The target was a ferredoxin from Pseudomonadota, with the sequence: MYVILTSKPGQFRTELAPGMAQVEAYDYLFYGRKRAGFVVASIEHEVKVRVIDESADEPVVNLVPSKFLEKFDTLAAARAQLESLSHFGSMDIQLVKQ

The starting antibody Fv, its heavy (HC) and light (LC) chains each numbered sequentially, was: VH: QVQLQESGPGLVKPSETLSLTCTVSGFSIDLDQWHWVRQAPGKGLEWLGVIFPMGDTLYNTPFTSRLTISVDTSKNQFSLKLSSVTAADTAVYYCARQEYKSLPHWGQGTLVTVSS VL: EIVLTQSPDFQSVTPKEKVTITCRASQSIGNDLHWYQQKPDQSPKLLIKHASTLESGIPSRFSGSGSGTDFTLTINSLEAEDAATYYCQQNFKNQLTFGQGTKLEIK

The predicted pose of the binder on its target:
């Protein structure tokens, strides 16, 4: 099983939790500017994921149960979901693998 | 299974702001492109705009001065605000999820009537 | 702006007939043309994506063809439940637009 963890610079970041392993990471570029990071992670069991809200001076940690994350049966399915995000018209939207 | 559901007032007075919310289940809202589409009675489908992952927006040209689309990740919701409404804004409003360049997922739609 | 023009606007049809609906784009859009069915009081339903790819769960009597500017939706052996309005949609440039619709009614 795979999940996709999302982070947005200056807004929030999502940390890997015990029971998850990073498989791939991507930068989401909108007209050349990084607007998000995506981490495709394998997940062994349900956990609470730390989502750190960084939009204010004091970070706020939210514990999000992984049962609310979309699950992908294969790595190919997770990759396809990310690739779909780069498709709107002829806009310059890029996913750059790290 | 993906479900989208529009909610908000069914009646809005002229010159006020139409405000709708789409509640999403089965998907993480920050992993998709989310749309508002409307349909005036007896008319065709009209695309209003899209919100991209992380909050960037693009609006159909006639609506750029009146339309705001926003996302609330904590509630897995995205919203529509259309200011300065007239009777011409009476329509069924749909939220939709994009997959590549098409819209395979739609809400049920909600009728909003603009009337005194 | 890319305008999609559907033809006909309205067609009265008999069950078992073959029906064709066309969509013409004002400029070339490759295969970026998608078809929707909307039954009365329902939300639109995706039928065909990328000109010719049948969406999962859609009956095989529906098919799409074309590229560039001229596209066709075909219903091979119409059924009563196919009475609906059909829309084409593009997302080629920095816009997403629909055709004006084609209404099919059963006689």
């Amino acid at each position: 099983m795979y999940v996709i963890l999302t982070s947005k610079p200056g807004q929030f970041r999502t940390e890997l939790a015990p029971g998850m392993a990073q498989v791939e990471a991507y930068d989401y570029l909108f007209y050349g500017r990084k607007r998000a990071g995506f981490v495709v992670a394998s997940i062994e069991h349900e956990v609470k994921v730390r989502v750190i809200d960084e939009s204010a001076d004091e970070p706020v940690v939210n514990l999000v149960p992984s049962k609310f994350l979309e699950k992908f049966d294969t790595l190919a399915a997770a990759r396809a979901q990310l690739e779909s995000l780069s498709h709107f018209g002829s806009m310059d939207i890029q996913l750059v693998k790290q | 299974q993906v479900q989208l559901q529009e909610s908000g007032p069914g009646l809005v007075k002229p010159s006020e702001t139409l405000s709708l919310t789409c509640t999403v289940s089965g998907f993480s809202i920050d992993l998709d492109q989310w749309h508002w589409v409307r349909q005036a009675p007896g008319k065709g489908l009209e695309w209003l705009g899209v919100i991209f992952p992380m909050g960037d927006t693009l609006y159909n040209t006639p609506f750029t001065s009146r339309l705001t689309i926003s996302v609330d990740t904590s509630k897995n919701q995205f919203s529509l605000k259309l200011s300065s409404v007239t009777a011409a804004d009476t329509a069924v409003y749909y939220c939709a999820r994009q997959e590549y360049k098409s819209l395979p997922h739609w809400g049920q739609g909600t009728l909003v009537t603009v009337s005194s | 702006e890319i305008v999609l023009t559907q033809s006909p606007d309205f067609q009265s049809v008999t069950p078992k007939e073959k029906v064709t609906i066309t969509c013409r784009a004002s400029q070339s859009i490759g295969n970026d043309l998608h078809w929707y069915q909307q039954k009365p009081d329902q939300s639109p339903k995706l039928l065909i994506k990328h000109a010719s790819t049948l969406e999962s769960g859609i009956p095989s009597r529906f098919s799409g063809s074309g590229s560039g500017t001229d596209f066709t939706l075909t219903i091979n052996s119409l059924e009563a439940e196919d009475a609906a309005t059909y829309y084409c949609q593009q997302n080629f440039k920095n816009q997403l637009t629909f055709g004006q619709g084609t209404k099919l009614e059963i006689k």

All structures and binding outcomes described here were computed rather than measured.

The first trial introduced HC E99Y, with which the binder may well have bound the target far more avidly. The original CDR-H3 glutamate had only grazed target S84, whereas tyrosine lay against both Q81 and S84 on a target helix. An aromatic ring presumably covered this surface better than a carboxylate, which is costly to bury. Among the accompanying shifts, HC Y100 gained packing on target A80, and HC D32 no longer sat close to the like charge of target E70. The variant became the current lead.

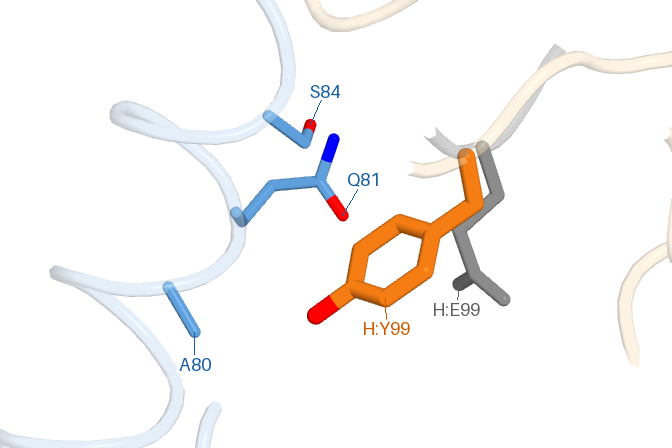
HC E99Y beside target A80, Q81 and S84, with the old side chain in gray, the new one in orange and target residues in blue. The close-ups each come from a single predicted structure, whose polar contacts are dashed; a bond that most other predictions lack is treated as absent in the text.

HC G26F, tried next, probably left the binder holding the target about as tightly as the current lead did. Glycine and phenylalanine alike made only marginal contact with target E70 from this CDR-H1 position, so the added ring apparently found nothing to cover. Glycine was retained.

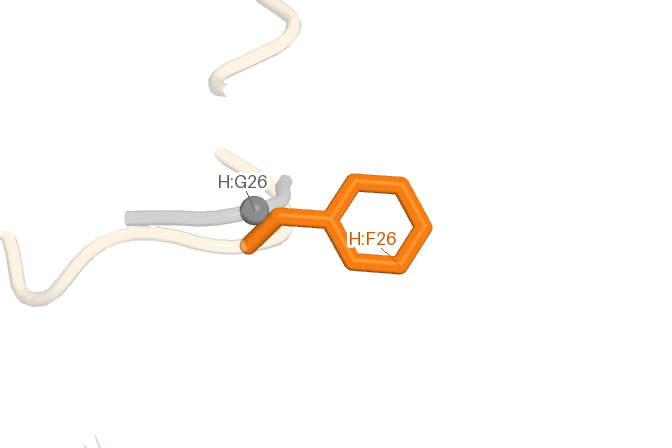
HC G26F, with no target residue near enough to be drawn.

Against the target, the HC Y100P form was predicted to perform far worse than the current lead. This CDR-H3 tyrosine had rested on target A80, E83, S84 and H87 and hydrogen-bonded to the backbone of A80 and S84. Proline kept only the packing on S84, and neighbouring HC K101 lost its hydrogen bond to the target G89 backbone. The missing ring, perhaps together with proline's constraint on the loop, was the likely cause. The substitution was dropped.

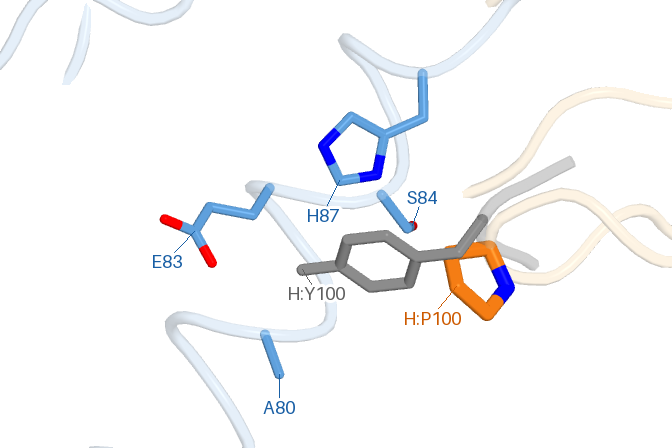
HC Y100P with target A80, E83, S84 and H87.

In the LC F92Y variant, the modelled strength of the interaction was essentially preserved. The CDR-L3 phenylalanine had shared a main-chain hydrogen bond with target S90, while tyrosine merely brushed G89 and S90. That bond therefore seemed dispensable, and the new hydroxyl found no partner on the target. The current lead was unchanged.

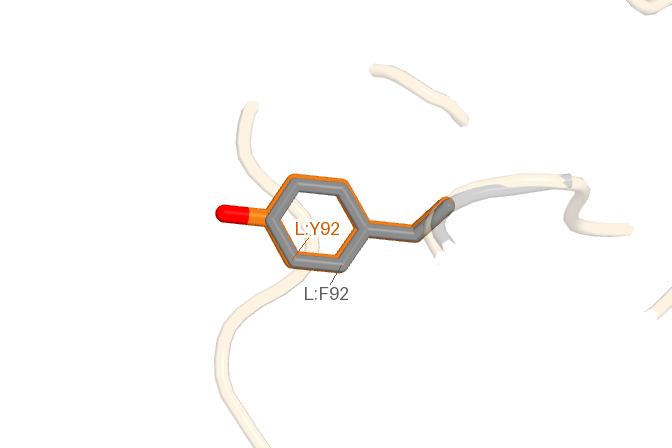
LC F92Y, with no target residue within drawing distance.

The binder with HC L58H was expected to bind the target more avidly than the current lead. Leucine at this CDR-H2 position had touched target F88, and histidine kept that contact while also reaching M91 in the same loop, although HC Y100 lost its packing on target A80. A flat imidazole can sit favourably against both a phenyl ring and a methionine sulfur, which may explain the gain. HC L58H was carried forward alongside HC E99Y.

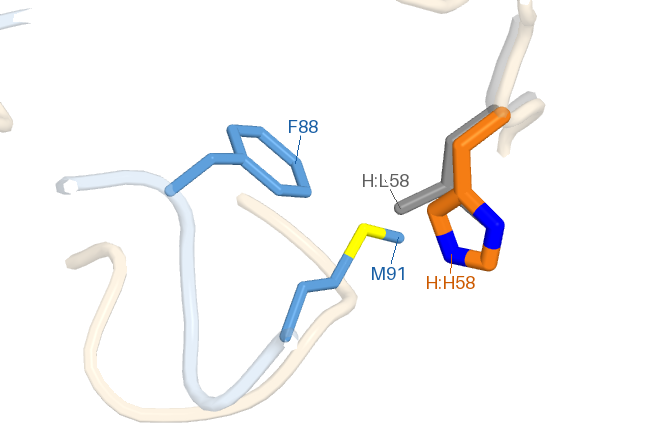
HC L58H with target F88 and M91.

Within the binder, the paired substitutions HC F52W and HC Q98L did not appreciably alter predicted affinity. In CDR-H2, tryptophan kept the phenylalanine's contacts with the hydrophobic target residues F30, F88, M91 and I93 and added a hydrogen bond to the L85 backbone. In CDR-H3, leucine exchanged the glutamine's bond to the target H87 backbone for packing on F88. HC Q33 meanwhile switched its bonding from the backbone of target L85 to that of S84 and H87. Gains and losses appeared to balance, and neither substitution was kept.

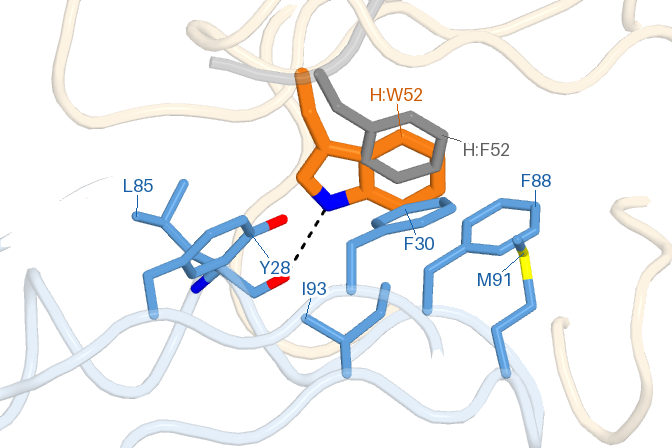
HC F52W among target Y28, F30, L85, F88, M91 and I93.

With LC N91L, the binder may well have bound the target less avidly. The CDR-L3 asparagine had lain against target F88 and engaged the G89 backbone through both its main chain and its side chain. Leucine touched both residues without hydrogen bonding, and the bonds from HC K101 to target G89 and from LC N94 to target M91 also disappeared. A larger, nonpolar side chain seemingly disturbed the polar network around this loop's exposed backbone, and asparagine stayed.

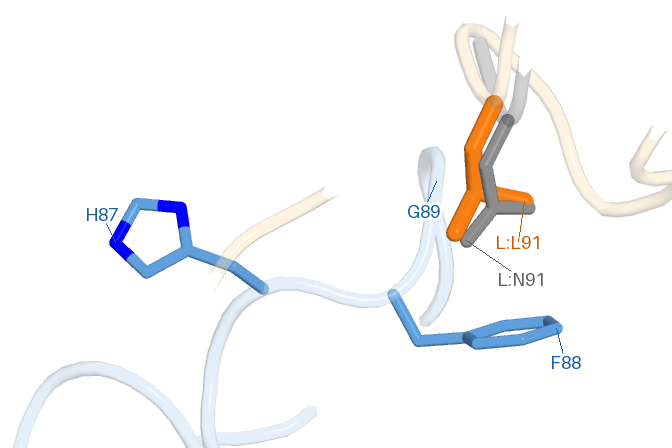
LC N91L with target H87, F88 and G89.

The next trial combined HC H58N with HC Y99L, which probably left the binder attached less tightly than the current lead. Asparagine still met target M91 but lost F88, and leucine scarcely reached target Q81 and S84, where tyrosine had packed. New contacts elsewhere, including LC L96 against target F88, evidently did not compensate. The result was consistent with a preference for rings at these positions, although the loss could not be divided between them. The pair was discarded.

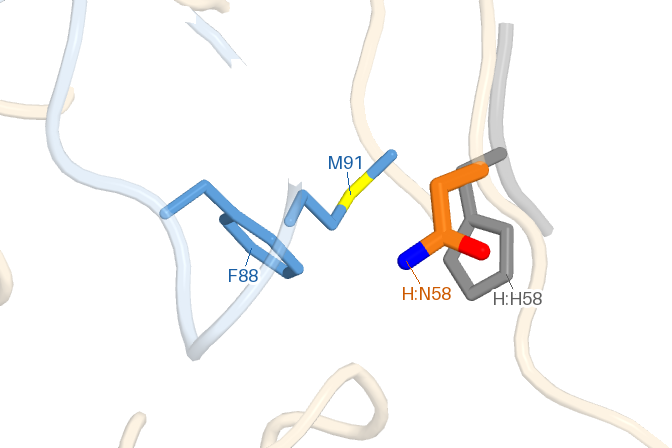
HC H58N with target F88 and M91.

The form bearing HC Y100R and LC N91M was computed to perform worse against the target than the current lead. Arginine made a salt bridge with target E83 and hydrogen bonds with S84 and H87, but gave up the tyrosine's packing on E83 and S84 and its bond to A80. Methionine kept the main-chain bond to target G89 but lacked the asparagine's side-chain bond, and HC K101 lost its hold on target H87 and G89. Either substitution could have been responsible, and the new salt bridge was apparently not enough to offset the losses. Neither was adopted.

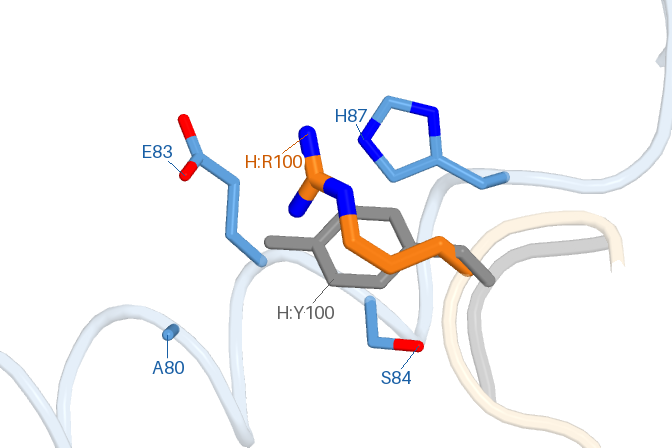
HC Y100R with target A80, E83, S84 and H87.

In the HC Y99H variant, the predicted interaction remained about as strong as in the current lead. Histidine covered target Q81 and S84 as tyrosine had. Since glutamate and leucine had both failed to pack there, a flat ring seemed to matter more than the tyrosine hydroxyl. With no clear gain, tyrosine remained.

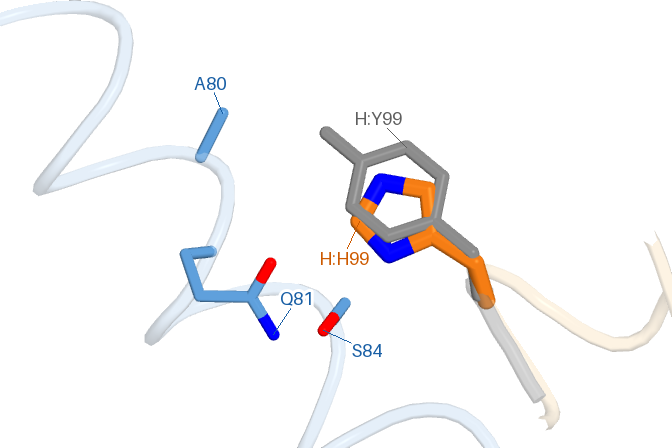
HC Y99H with target A80, Q81 and S84.

The binder with HC L31T was expected to bind about as avidly as the current lead. In CDR-H1, threonine reproduced the leucine's packing on the target strand residues I4 and F38, as well as its main-chain bond to Q81. Target E70 gained a salt bridge with HC R97 but also came close to the like-charged HC D32. A smaller side chain thus appeared sufficient, though it was not carried forward.

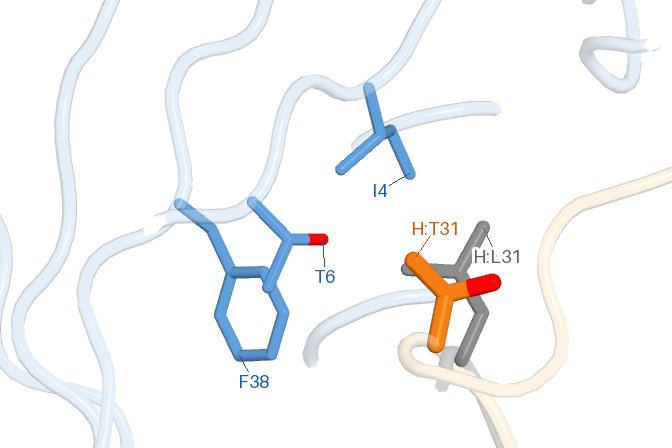
HC L31T with target I4, T6 and F38.

Together, HC K101S and LC N94L greatly decreased the binder's computed affinity for the target. The CDR-H3 lysine had leaned on target H87 and bonded to the G89 backbone, whereas serine hardly reached H87. The CDR-L3 asparagine had hydrogen-bonded to the side chain of target S90 and the backbone of S90 and M91, whereas leucine kept only the packing on M91. HC H35 and HC W47 also lost contact with target F88. Removing polar anchors from both chains plausibly loosened the grip on this loop, although their separate effects were not resolved. Both substitutions were rejected.

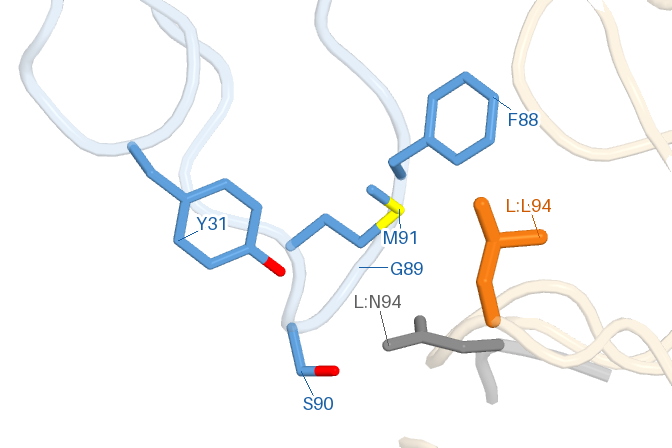
LC N94L with target Y31, F88, G89, S90 and M91.

With HC L31Y and LC N91S, the binder may well have bound the target much as before. Tyrosine kept the contacts with target I4 and F38 and traded the main-chain bond to Q81 for a hydrogen bond to E70. Serine lost the asparagine's packing on target F88 and its bonds to G89. Unlike in the variants with leucine or methionine at LC position 91, however, the bond from HC K101 to target G89 survived. A small residue may therefore have been less disruptive, or gains around CDR-H1 may have masked its cost. The current lead stood.

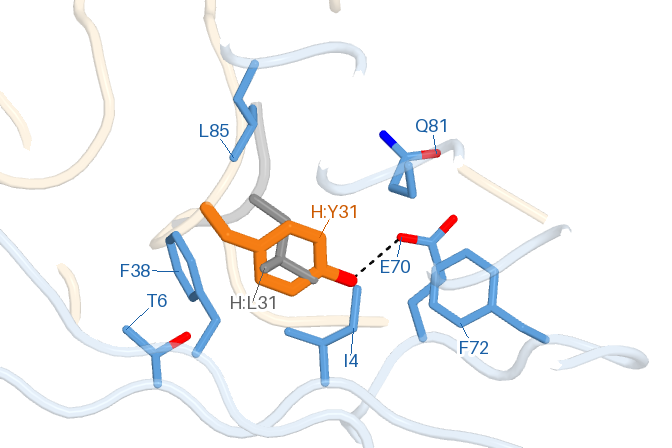
HC L31Y with target I4, T6, F38, E70, F72, Q81 and L85.

Pairing HC F52Y with HC Q98Y probably left the binder holding the target far less tightly. HC Y52 packed on target L85 and I93 and bonded to the L85 backbone, but lost the phenylalanine's contacts with F30, F88 and M91. HC Y98 kept the bond to the target H87 backbone and added packing on H87 and F88. Tryptophan at HC position 52 had bonded to L85 without leaving the hydrophobic cluster, so losing that cluster was a plausible cause, though crowding by HC Y98 could not be excluded. The pair was set aside.

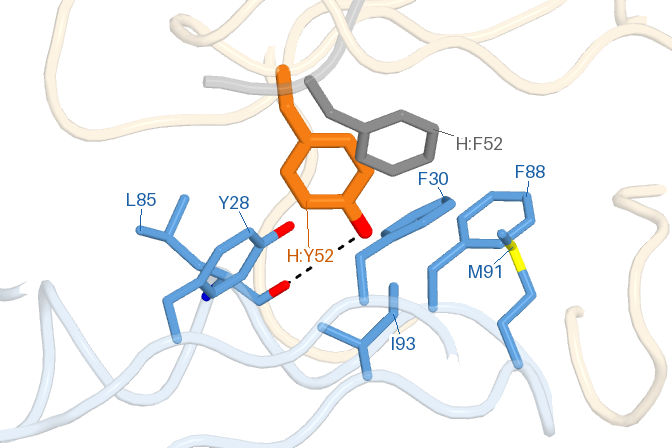
HC F52Y among target Y28, F30, L85, F88, M91 and I93.

Against the target, the form with HC D30I and HC F52Y was predicted to perform far worse than the current lead. The CDR-H1 aspartate had touched target T6 and formed a salt bridge with K8, which isoleucine cannot make, while the phenylalanine had occupied the hydrophobic cluster. The variant could not be placed reliably on the target, so no new contacts were available to explain the result. HC F52Y, now shared by two large losses, was suspect but had not been tested alone. Neither substitution was retained.

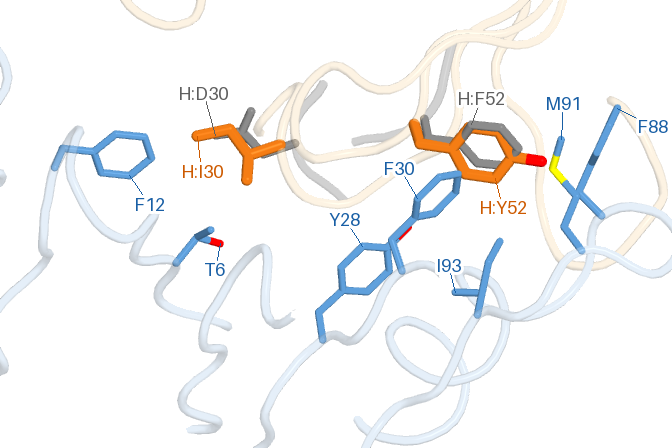
HC F52Y and HC D30I with target T6, F12, Y28, F30, F88, M91 and I93.

In the variant carrying HC D32N and LC K93D, the modelled interaction with the target was strengthened. The CDR-H1 asparagine kept the aspartate's hydrogen bond to target Q81, and the CDR-L3 aspartate, like the lysine before it, only skirted target G89 and S90. Elsewhere, HC S28 gained a main-chain bond to target E70 and HC Y100 regained packing on A80 and a bond to the S84 backbone, while HC F27 lost its packing on E70 and Q81. The direct contacts did not explain the improvement. Removing a negative charge in the vicinity of target E70 may have helped, but neither substitution could be credited alone. Both were carried forward.

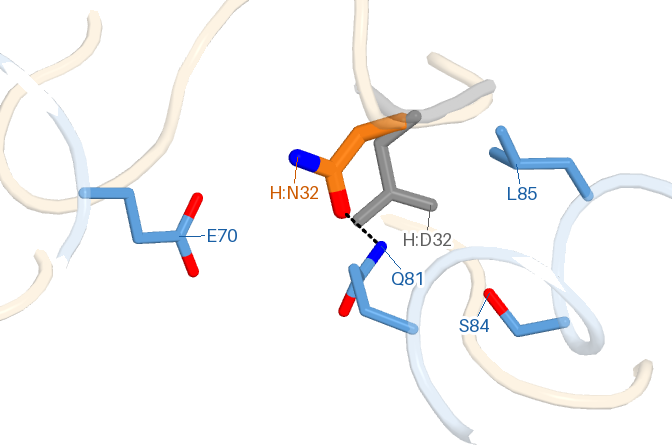
HC D32N with target E70, Q81, S84 and L85.

The best design overall thus combined HC D32N, HC L58H, HC E99Y and LC K93D. It had a confidently modelled interface and was predicted to bind far better than the starting antibody. Its sequence was: VH: QVQLQESGPGLVKPSETLSLTCTVSGFSIDLNQWHWVRQAPGKGLEWLGVIFPMGDTHYNTPFTSRLTISVDTSKNQFSLKLSSVTAADTAVYYCARQYYKSLPHWGQGTLVTVSS VL: EIVLTQSPDFQSVTPKEKVTITCRASQSIGNDLHWYQQKPDQSPKLLIKHASTLESGIPSRFSGSGSGTDFTLTINSLEAEDAATYYCQQNFDNQLTFGQGTKLEIK

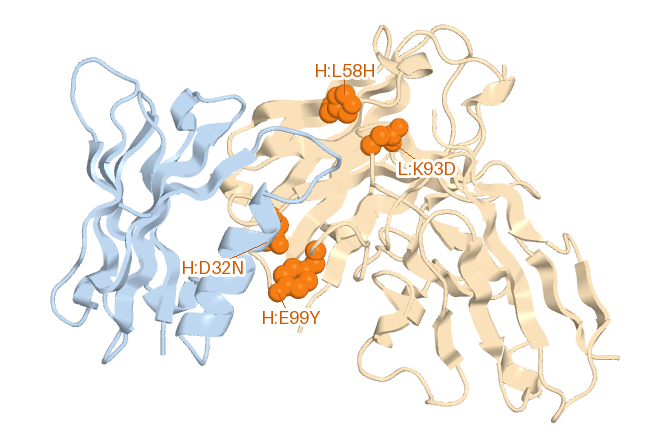
The whole final complex, with the target in pale blue, the binder in pale orange and side chains that differ from the start as orange spheres.

Taken together, the predictions favoured a binder that covered the target's A80–L85 helix with rings and met the following H87–M91 loop with both packing and hydrogen bonds. On the helix, they favoured tyrosine or histidine at HC position 99 and tyrosine at HC position 100. Around target F88 and M91, they favoured histidine at HC position 58 and phenylalanine at HC position 52, supported by HC H35, W47 and V50, with HC W52 tolerated alongside HC L98. The loop's backbone was best served by the hydrogen-bonding side chains of HC K101, LC N91 and LC N94, and every variant that lost the bond from HC K101 to target G89 was predicted to bind less well. A neutral amide at HC position 32 and an aspartate at LC position 93 were favoured as a pair, while HC positions 26 and 31 and LC position 92 tolerated the changes tried without benefit. The predictions argued against glutamate at HC position 99, proline at HC position 100 and leucine at LC position 91. On the weaker evidence of paired substitutions, they also argued against tyrosine at HC position 52, against giving up the rings at HC positions 58, 99 and 100, and against replacing HC K101 and LC N94 with residues unable to bond to the loop's backbone.